The target is a bacterial HD domain-containing protein, with the sequence: MHDWAAITAAVLDGYVLPARGTHGVVHWARVLENGLRIAEANGADREIVTLFALFHDSRRVNENRDDGHGLRGGELARSLRGELVHLGDDRFELLFEACRFHTDGGVTGDRTLLACWDADRLDLGRVGVTPDPRRLGTKAVRNLLGWAHIRAVEGHEPTEVLATWGIE

The starting design is a 69-residue minibinder, with the sequence: GLSTEEKKQLLEKYGVLSELNGIETLRDGGRAQTKIVEKLEAQGISEEERQKVIYAAWDLIDEILSFFV

Computed backbone of the complex, before any changes:
Amino acid sequence: MHDWAAITAAVLDGYVLPARGTHGVVHWARVLENGLRIAEANGADREIVTLFALFHDSRRVNENRDDGHGLRGGELARSLRGELVHLGDDRFELLFEACRFHTDGGVTGDRTLLACWDADRLDLGRVGVTPDPRRLGTKAVRNLLGWAHIRAVEGHEPTEVLATWGIE
Amino acid sequence: GLSTEEKKQLLEKYGVLSELNGIETLRDGGRAQTKIVEKLEAQGISEEERQKVIYAAWDLIDEILSFFV
Repeated sequence: MHDWAAITAAVLDGYVLPARGTHGVVHWARVLENGLRIAEANGADREIVTLFALFHDSRRVNENRDDGHGLRGGELARSLRGELVHLGDDRFELLFEACRFHTDGGVTGDRTLLACWDADRLDLGRVGVTPDPRRLGTKAVRNLLGWAHIRAVEGHEPTEVLATWGIE
Repeated sequence: GLSTEEKKQLLEKYGVLSELNGIETLRDGGRAQTKIVEKLEAQGISEEERQKVIYAAWDLIDEILSFFV
């Protein structure tokens, strides 16, 4: 069983941007809520979806172009294997792939990767970008796009998720 | 699909290629998307052609912004 509050604390301990900034904890929480709704529909791995939400942007160094940040997020998750991140090798490699390629990942393939990437892309409204429907790979997003976009634009804060992560 | 150059030619045909100038942030990309949609709607082109131009524009904007997300 993953200790989500401990994982979140470990992520934030080296996080160099504002914790509640554009790519911070509120964004991560909305990505999780998006991803869990997709996983409910398509059977994606809910633990990987949750870990992706916490790690995918965890080692950004700026709020704009940041080459390689997905790889750095995946490398953080790897450094915590055995201590805080508990996945077998195949599932861990899937998490690592989800993080590493989340900026450019496609729209066909593994249901868990697609759930992660759709979950993130559904939150683009937080920065004024309308998600391109052609860059969304799951069928579930057809029913979620409007709901997720309004929440991104309005800056909705998922208080239950944040509380689970130990964030007030 | 269309090549990057073909997409640019399509945007130029409808006078919206210049809206891609100066995109340096995610918000610039969103602003460009909105402006292109507005300009195309004002032109009275078919829905099908408008959607084709919009998707070409979004592909080009995504190429600029893909590492910002």

The site on the target is built largely from loops and is rich in charged residues. It takes in His23, the stretch from Asp57 to His69, and a short loop from His102 to Asp104. It also includes a helix bearing Arg121, Leu124 and Val127, which leads into a loop where Asp132 lies near Arg134 and Arg135. All structures and binding changes described here are computed, not measured. Each round alters the baseline, the best design so far.

The first round puts arginine in place of Trp58 and threonine in place of Ser66, both in the binder's fourth helix. The starting design has no reliable placement on the target, so neither old residue has assignable contacts. The variant is a poorer predicted binder and is set aside. It too lacks a settled position, leaving no structural explanation.

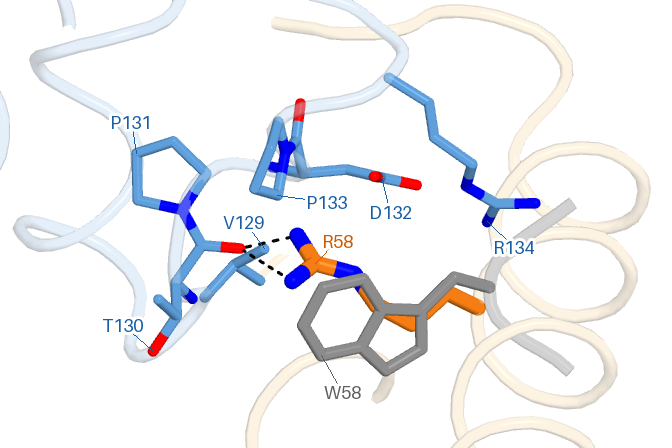
Arginine in place of Trp58 near the target's Thr130 and Asp132, with the old side chain gray, the new one orange and target residues blue. These views use one predicted model apiece and draw its polar contacts as dashes; the text follows the consensus of the predictions, so the two can differ.

The next round tries asparagine in place of Ser66, whose partners are still undefined. The predicted effect is positive, and Asn66 enters the baseline. The binder now takes up a definite position, with Asn66 against the target's Arg65. The longer polar side chain may reach this loop more readily than serine.

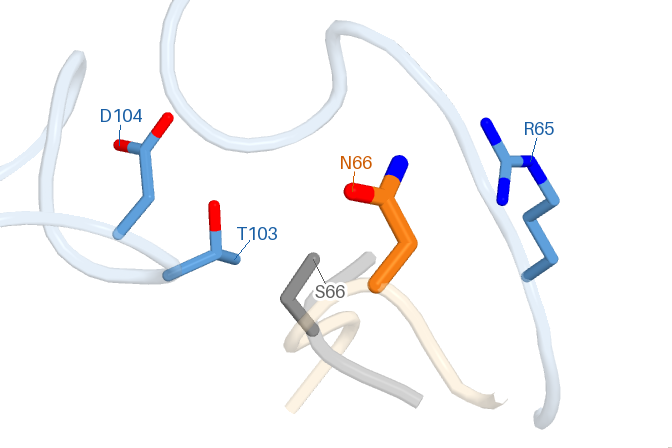
Asparagine in place of Ser66, with the target's Arg65, Thr103 and Asp104.

Leucine in place of Tyr55 comes together with serine in place of Phe68. Both sit in the fourth helix, where Tyr55 rests on the target's Arg134 and hydrogen-bonds to it through the backbone, and Phe68 lies against the target's Arg65. The pair is predicted to weaken binding greatly and is dropped. The binder can no longer be placed reliably. Losing aromatic faces that lie against arginines is a plausible cause, though either substitution could be responsible.

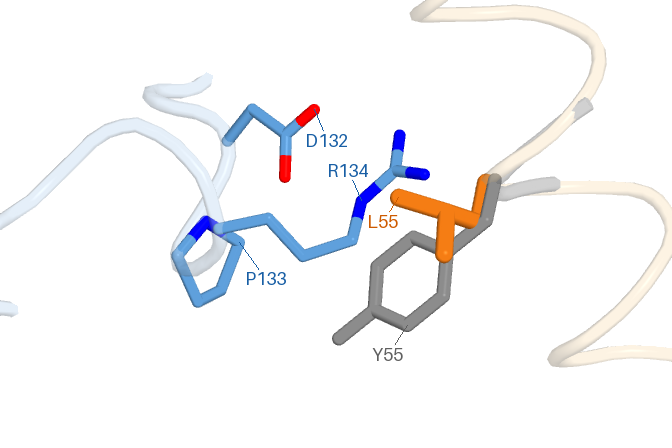
Leucine in place of Tyr55, overlaid on the earlier design's pose, with the target's Asp132, Pro133 and Arg134.

Glutamate in place of Asp59 lengthens a fourth-helix side chain that forms a salt bridge with the target's Arg134, close to the like-charged Asp132. This is expected to hurt badly, so Asp59 stays. No dependable pose emerges. Since the charge is unchanged, the likely issue is reach: an extra methylene may misplace the carboxylate between an attracting and a repelling neighbor.

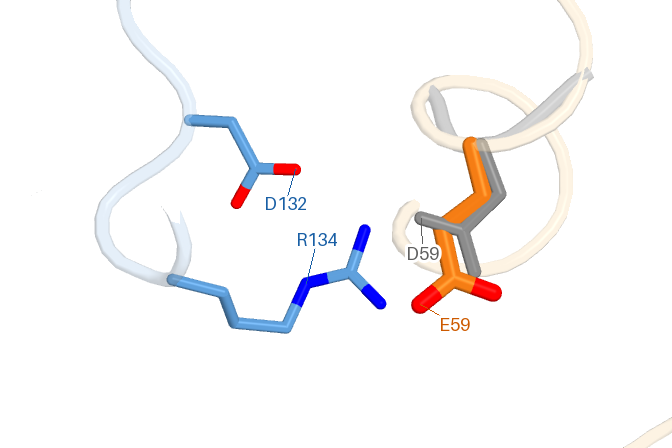
Glutamate in place of Asp59, overlaid on the earlier design's pose, with the target's Asp132 and Arg134.

One helical turn along, tryptophan in place of Asp62 replaces another acid lying near the target's Asp132. The result is a better predicted binder and becomes the baseline. Trp62 lies against the target's Arg135. Farther along the binder, Phe67 gains contact with the target's Arg65 and a backbone-to-backbone hydrogen bond with its Asp66, while the backbone of Val69 bonds to the target's His102. Relief of repulsion and a broad new packing surface probably seat the whole helix end better.

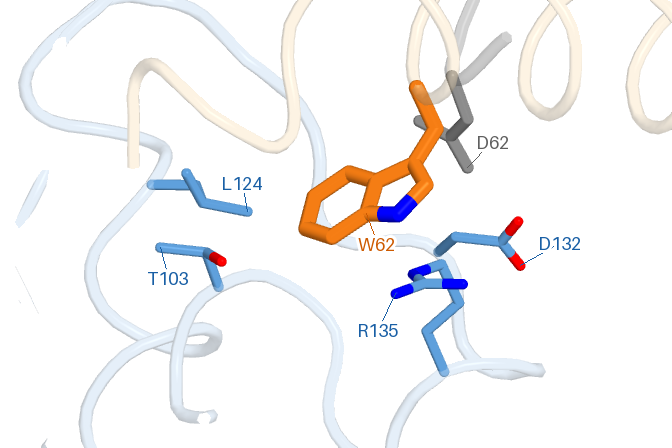
Tryptophan in place of Asp62, with the target's Thr103, Leu124, Asp132 and Arg135.

Methionine in place of Phe68 changes a residue that touches the target's Asn64 and Arg65 and bonds through its backbone to Arg60. The substitution is predicted to strengthen binding and is kept. Met68 preserves those contacts and adds a backbone hydrogen bond to the target's His23, while the binder's Asp59 gains a salt bridge with Arg135. A ring is evidently unnecessary here, and a flexible nonpolar chain may let the backbone settle more closely.

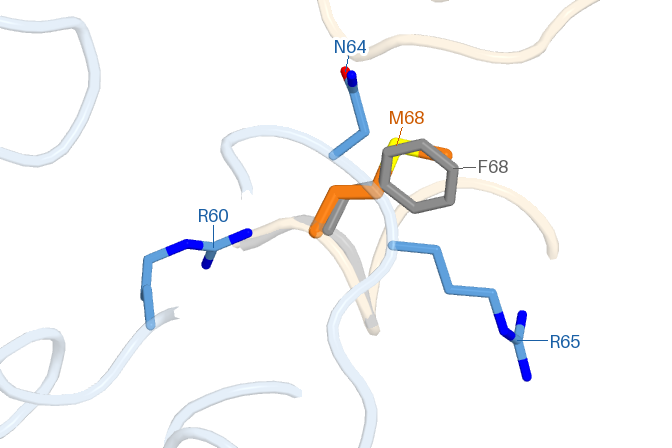
Methionine in place of Phe68, with the target's Arg60, Asn64 and Arg65.

At the binder's C terminus, the next round puts isoleucine in place of Val69, which leans on the target's Leu124 and makes backbone hydrogen bonds to its His69 and His102. Predicted binding is essentially unchanged, and valine remains. Isoleucine makes the same contacts, so its extra carbon seems to add nothing useful.

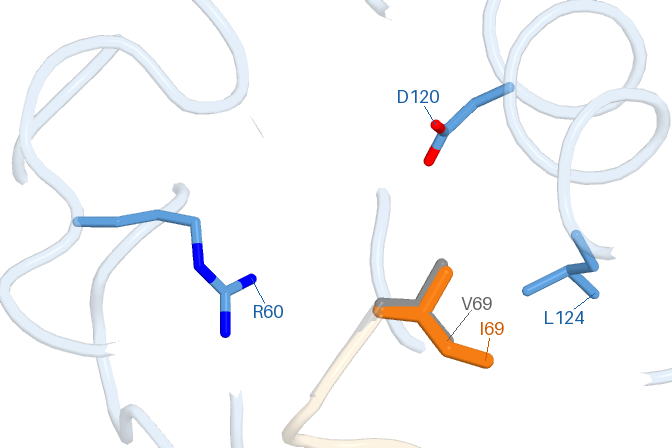
Isoleucine in place of Val69, with the target's Arg60, Asp120 and Leu124.

Lysine in place of Asn66 revisits a position that now only grazes the target's Thr103 and Asp104. It is expected to help, and Lys66 is carried forward. The lysine lies against Asp104, the binder's Phe67 gains contact with Thr103, and the backbone of Val69 bonds to the target's Arg60. A positive side chain probably suits its acidic neighbor, although no salt bridge is modelled.

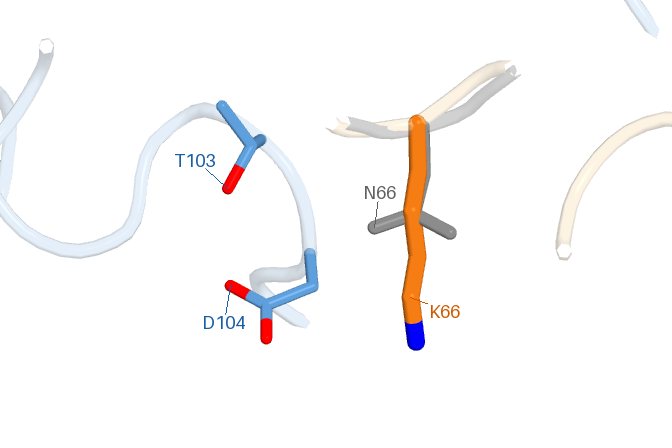
Lysine in place of Asn66, with the target's Thr103 and Asp104.

Aspartate in place of Trp58 exchanges a ring that covers the target's Thr130 and Asp132 for a short acid. The predicted effect is negative, and tryptophan is retained. Asp58 loses that packing and brings its charge close to Asp132. Both the lost surface and the repulsion are likely to contribute.

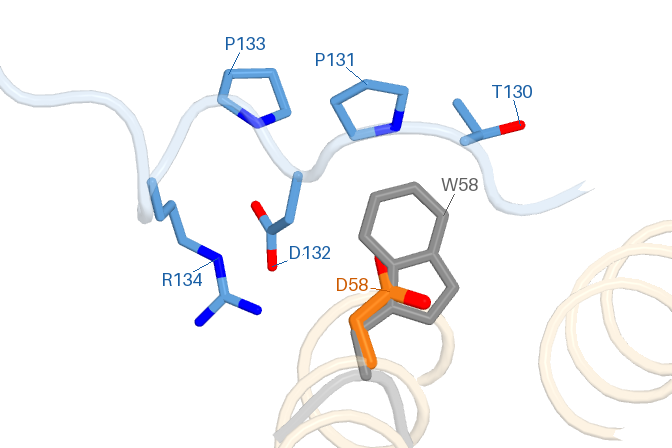
Aspartate in place of Trp58, with the target's loop from Thr130 to Arg134.

In the binder's third helix, leucine is tried in place of Arg27, which hydrogen-bonds to the backbone of the target's Arg126 and lies along Val127. The variant is a poorer predicted binder and is not kept. Leu27 only brushes Val127 and has no polar group for the hydrogen bond, suggesting that arginine serves through both its length and its tip.

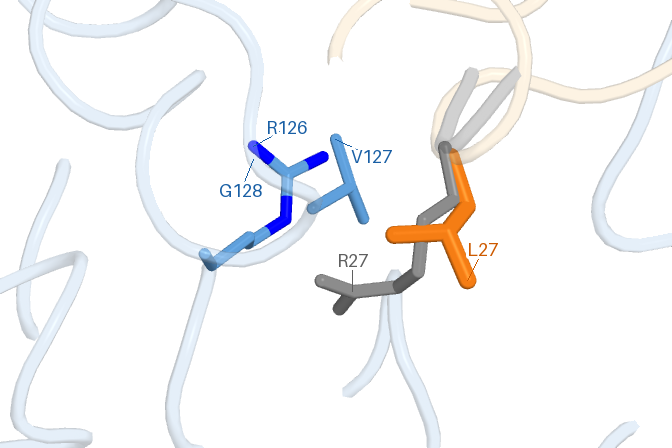
Leucine in place of Arg27, with the target's Arg126, Val127 and Gly128.

Aspartate in place of Gly30 adds a side chain where the third helix lightly touches the target's Gly128 and Val129. This is predicted to weaken binding sharply, so glycine stays. The variant has no well-defined position on the target. The helix may pass too close to the loop to accommodate a side chain, particularly a charged one.

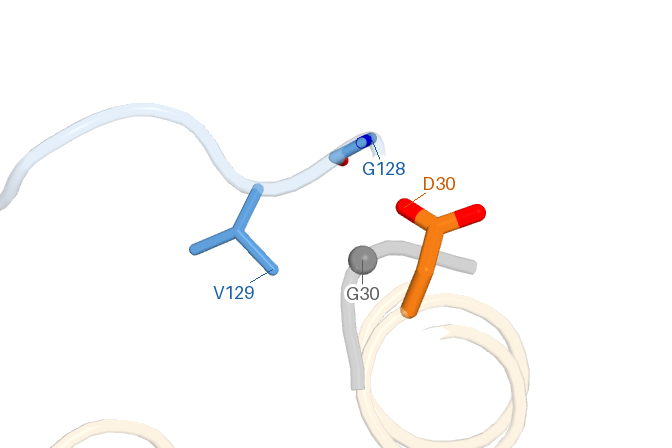
Aspartate in place of Gly30, with the target's Gly128 and Val129.

The following round pairs lysine in place of Arg27 with phenylalanine in place of Tyr55. The old residues engage the target's Arg126 and Val127, and its Arg134, respectively. Together the substitutions are expected to hurt, and neither is adopted. Phe55 keeps the tyrosine's contacts, whereas Lys27 loses the hydrogen bond and scarcely meets Val127. This points toward position 27, where positive charge alone may be insufficient, but the pairing prevents a firm assignment.

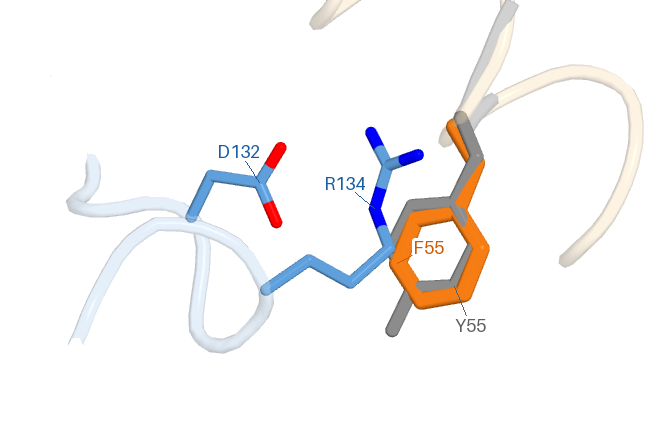
Phenylalanine in place of Tyr55, with the target's Asp132 and Arg134.

Aspartate in place of Tyr55 is then combined with isoleucine in place of Leu65, also in the fourth helix. The tyrosine rests on the target's Arg134, and the leucine makes only glancing contact with its Val129. The predicted effect is positive, and both join the baseline. Asp55 keeps the packing and backbone hydrogen bond to Arg134 and adds a salt bridge. Ile65 settles against Val129, and the binder's Phe67 reaches the target's Asp104. Charge pairing, a closer nonpolar fit or both could account for the gain.

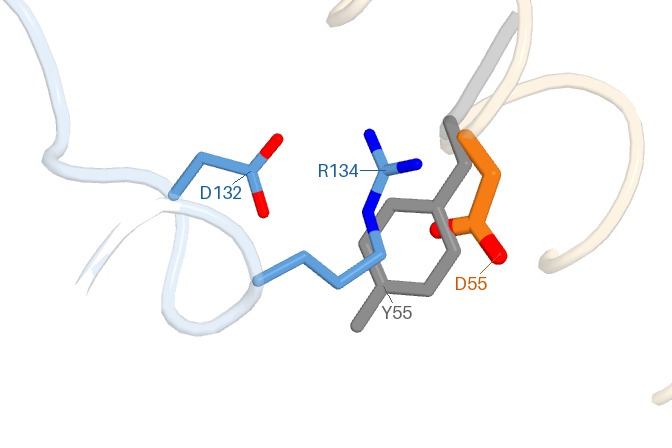
Aspartate in place of Tyr55, with the target's Asp132 and Arg134.

Next come asparagine in place of Gly30, which skims the target's Gly128 and Val129, and isoleucine in place of Trp62, which now contacts the target's Arg121 and Arg135. The variant is a much poorer predicted binder and is discarded. Its placement is too uncertain to yield contacts. Crowding at position 30 and lost surface at position 62 are both plausible, and cannot be separated here.

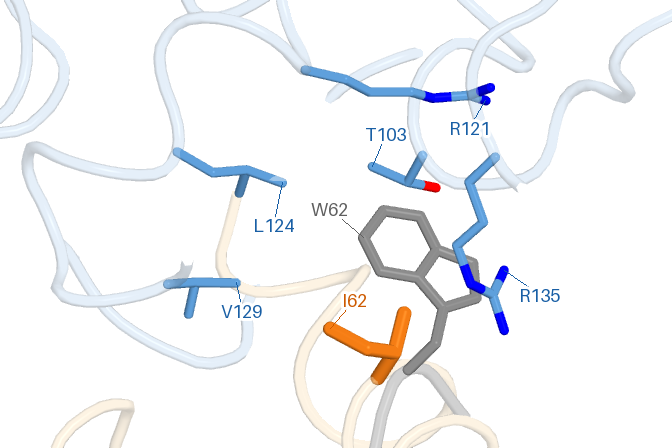
Isoleucine in place of Trp62, with the target's Arg121, Leu124, Val129 and Arg135.

Leucine in place of Val69 returns to the terminal residue, which touches the target's Leu124 and bonds through its backbone to Arg60, His69 and His102. The predicted effect is about neutral, and the baseline stands. Leu69 keeps Leu124 and Arg60, loses the bonds to the histidines and gains contact with the target's Thr103. Added packing may offset the lost hydrogen bonds.

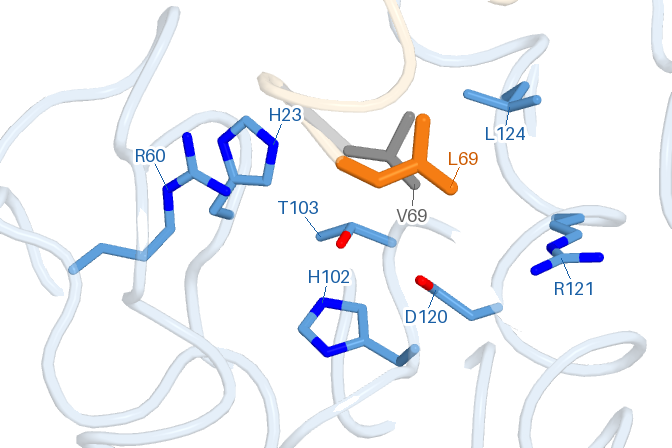
Leucine in place of Val69, with the target's Arg60, His102, Thr103 and Leu124.

Aspartate in place of Trp62 restores the starting residue where the indole ring meets the target's Arg121 and Arg135. The predicted effect is strongly negative, and Trp62 stays. Asp62 forms a salt bridge with Arg135 but gives up the packing against the arginines. An ion pair apparently cannot replace a broad ring here, even in positively charged surroundings.

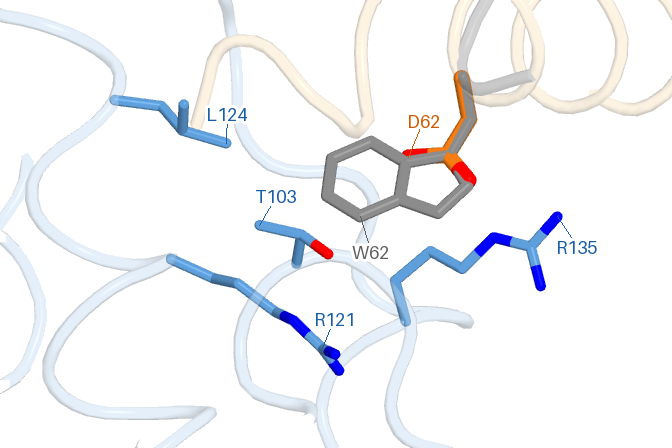
Aspartate in place of Trp62, with the target's Thr103, Arg121, Leu124 and Arg135.

Leucine in place of Gln33 accompanies phenylalanine in place of Trp62. Gln33, in the third helix, touches the target's Thr130 and hydrogen-bonds to its backbone, while Trp62 spans the target's Arg121 and Arg135. The pair is predicted to weaken binding greatly and is not kept. Leu33 makes no consistent contact, and Phe62 retains only Arg135. Elsewhere, the binder's Trp58 gains the target's Pro131 and a bond to the Thr130 backbone, but Asp55 comes near the target's Asp132 and Phe67 leaves its Asp104. The lost glutamine bond, the smaller ring or both may have shifted the interface.

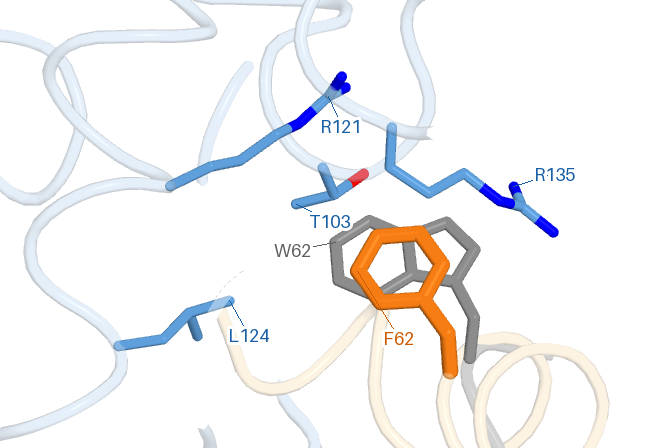
Phenylalanine in place of Trp62, with the target's Thr103, Arg121, Leu124 and Arg135.

The best design overall carries Asp55, Trp62, Ile65, Lys66 and Met68. It is a far better predicted binder than the start and has a confidently modelled interface. Its sequence is: GLSTEEKKQLLEKYGVLSELNGIETLRDGGRAQTKIVEKLEAQGISEEERQKVIDAAWDLIWEIIKFMV

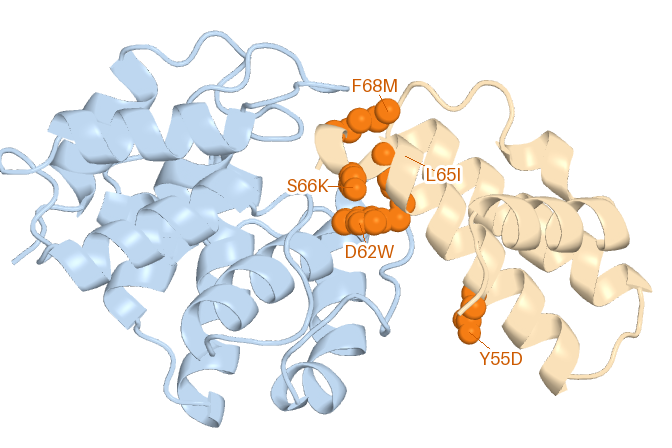
The whole final complex, with the target pale blue, the binder pale orange and the side chains that differ from the start as orange spheres.

Against this target, the predictions favor an interface carried mainly by the binder's fourth helix. Short acids at 55 and 59 pair with the target's Arg134, and the latter with Arg135 as well. Tryptophan is preferred at 58 and especially at 62, where it lies against the target's Arg121 and Arg135. Isoleucine at 65 meets the target's Val129, though its benefit is seen only together with Asp55. Lysine suits 66, beside the target's Asp104, and methionine suits 68. Binder residues 67 to 69 supply backbone hydrogen bonds as well as packing, with valine, isoleucine and leucine about equal at 69.

On the third helix, the predictions favor arginine at 27, glycine at 30 and, less certainly, glutamine at 33. They disfavor aspartate at 30, 58 or 62, a longer acid at 59, and the variants with a smaller side chain in place of Trp62. Although the site is rich in arginine, acids appear useful only where they can reach a positive partner without sacrificing packing.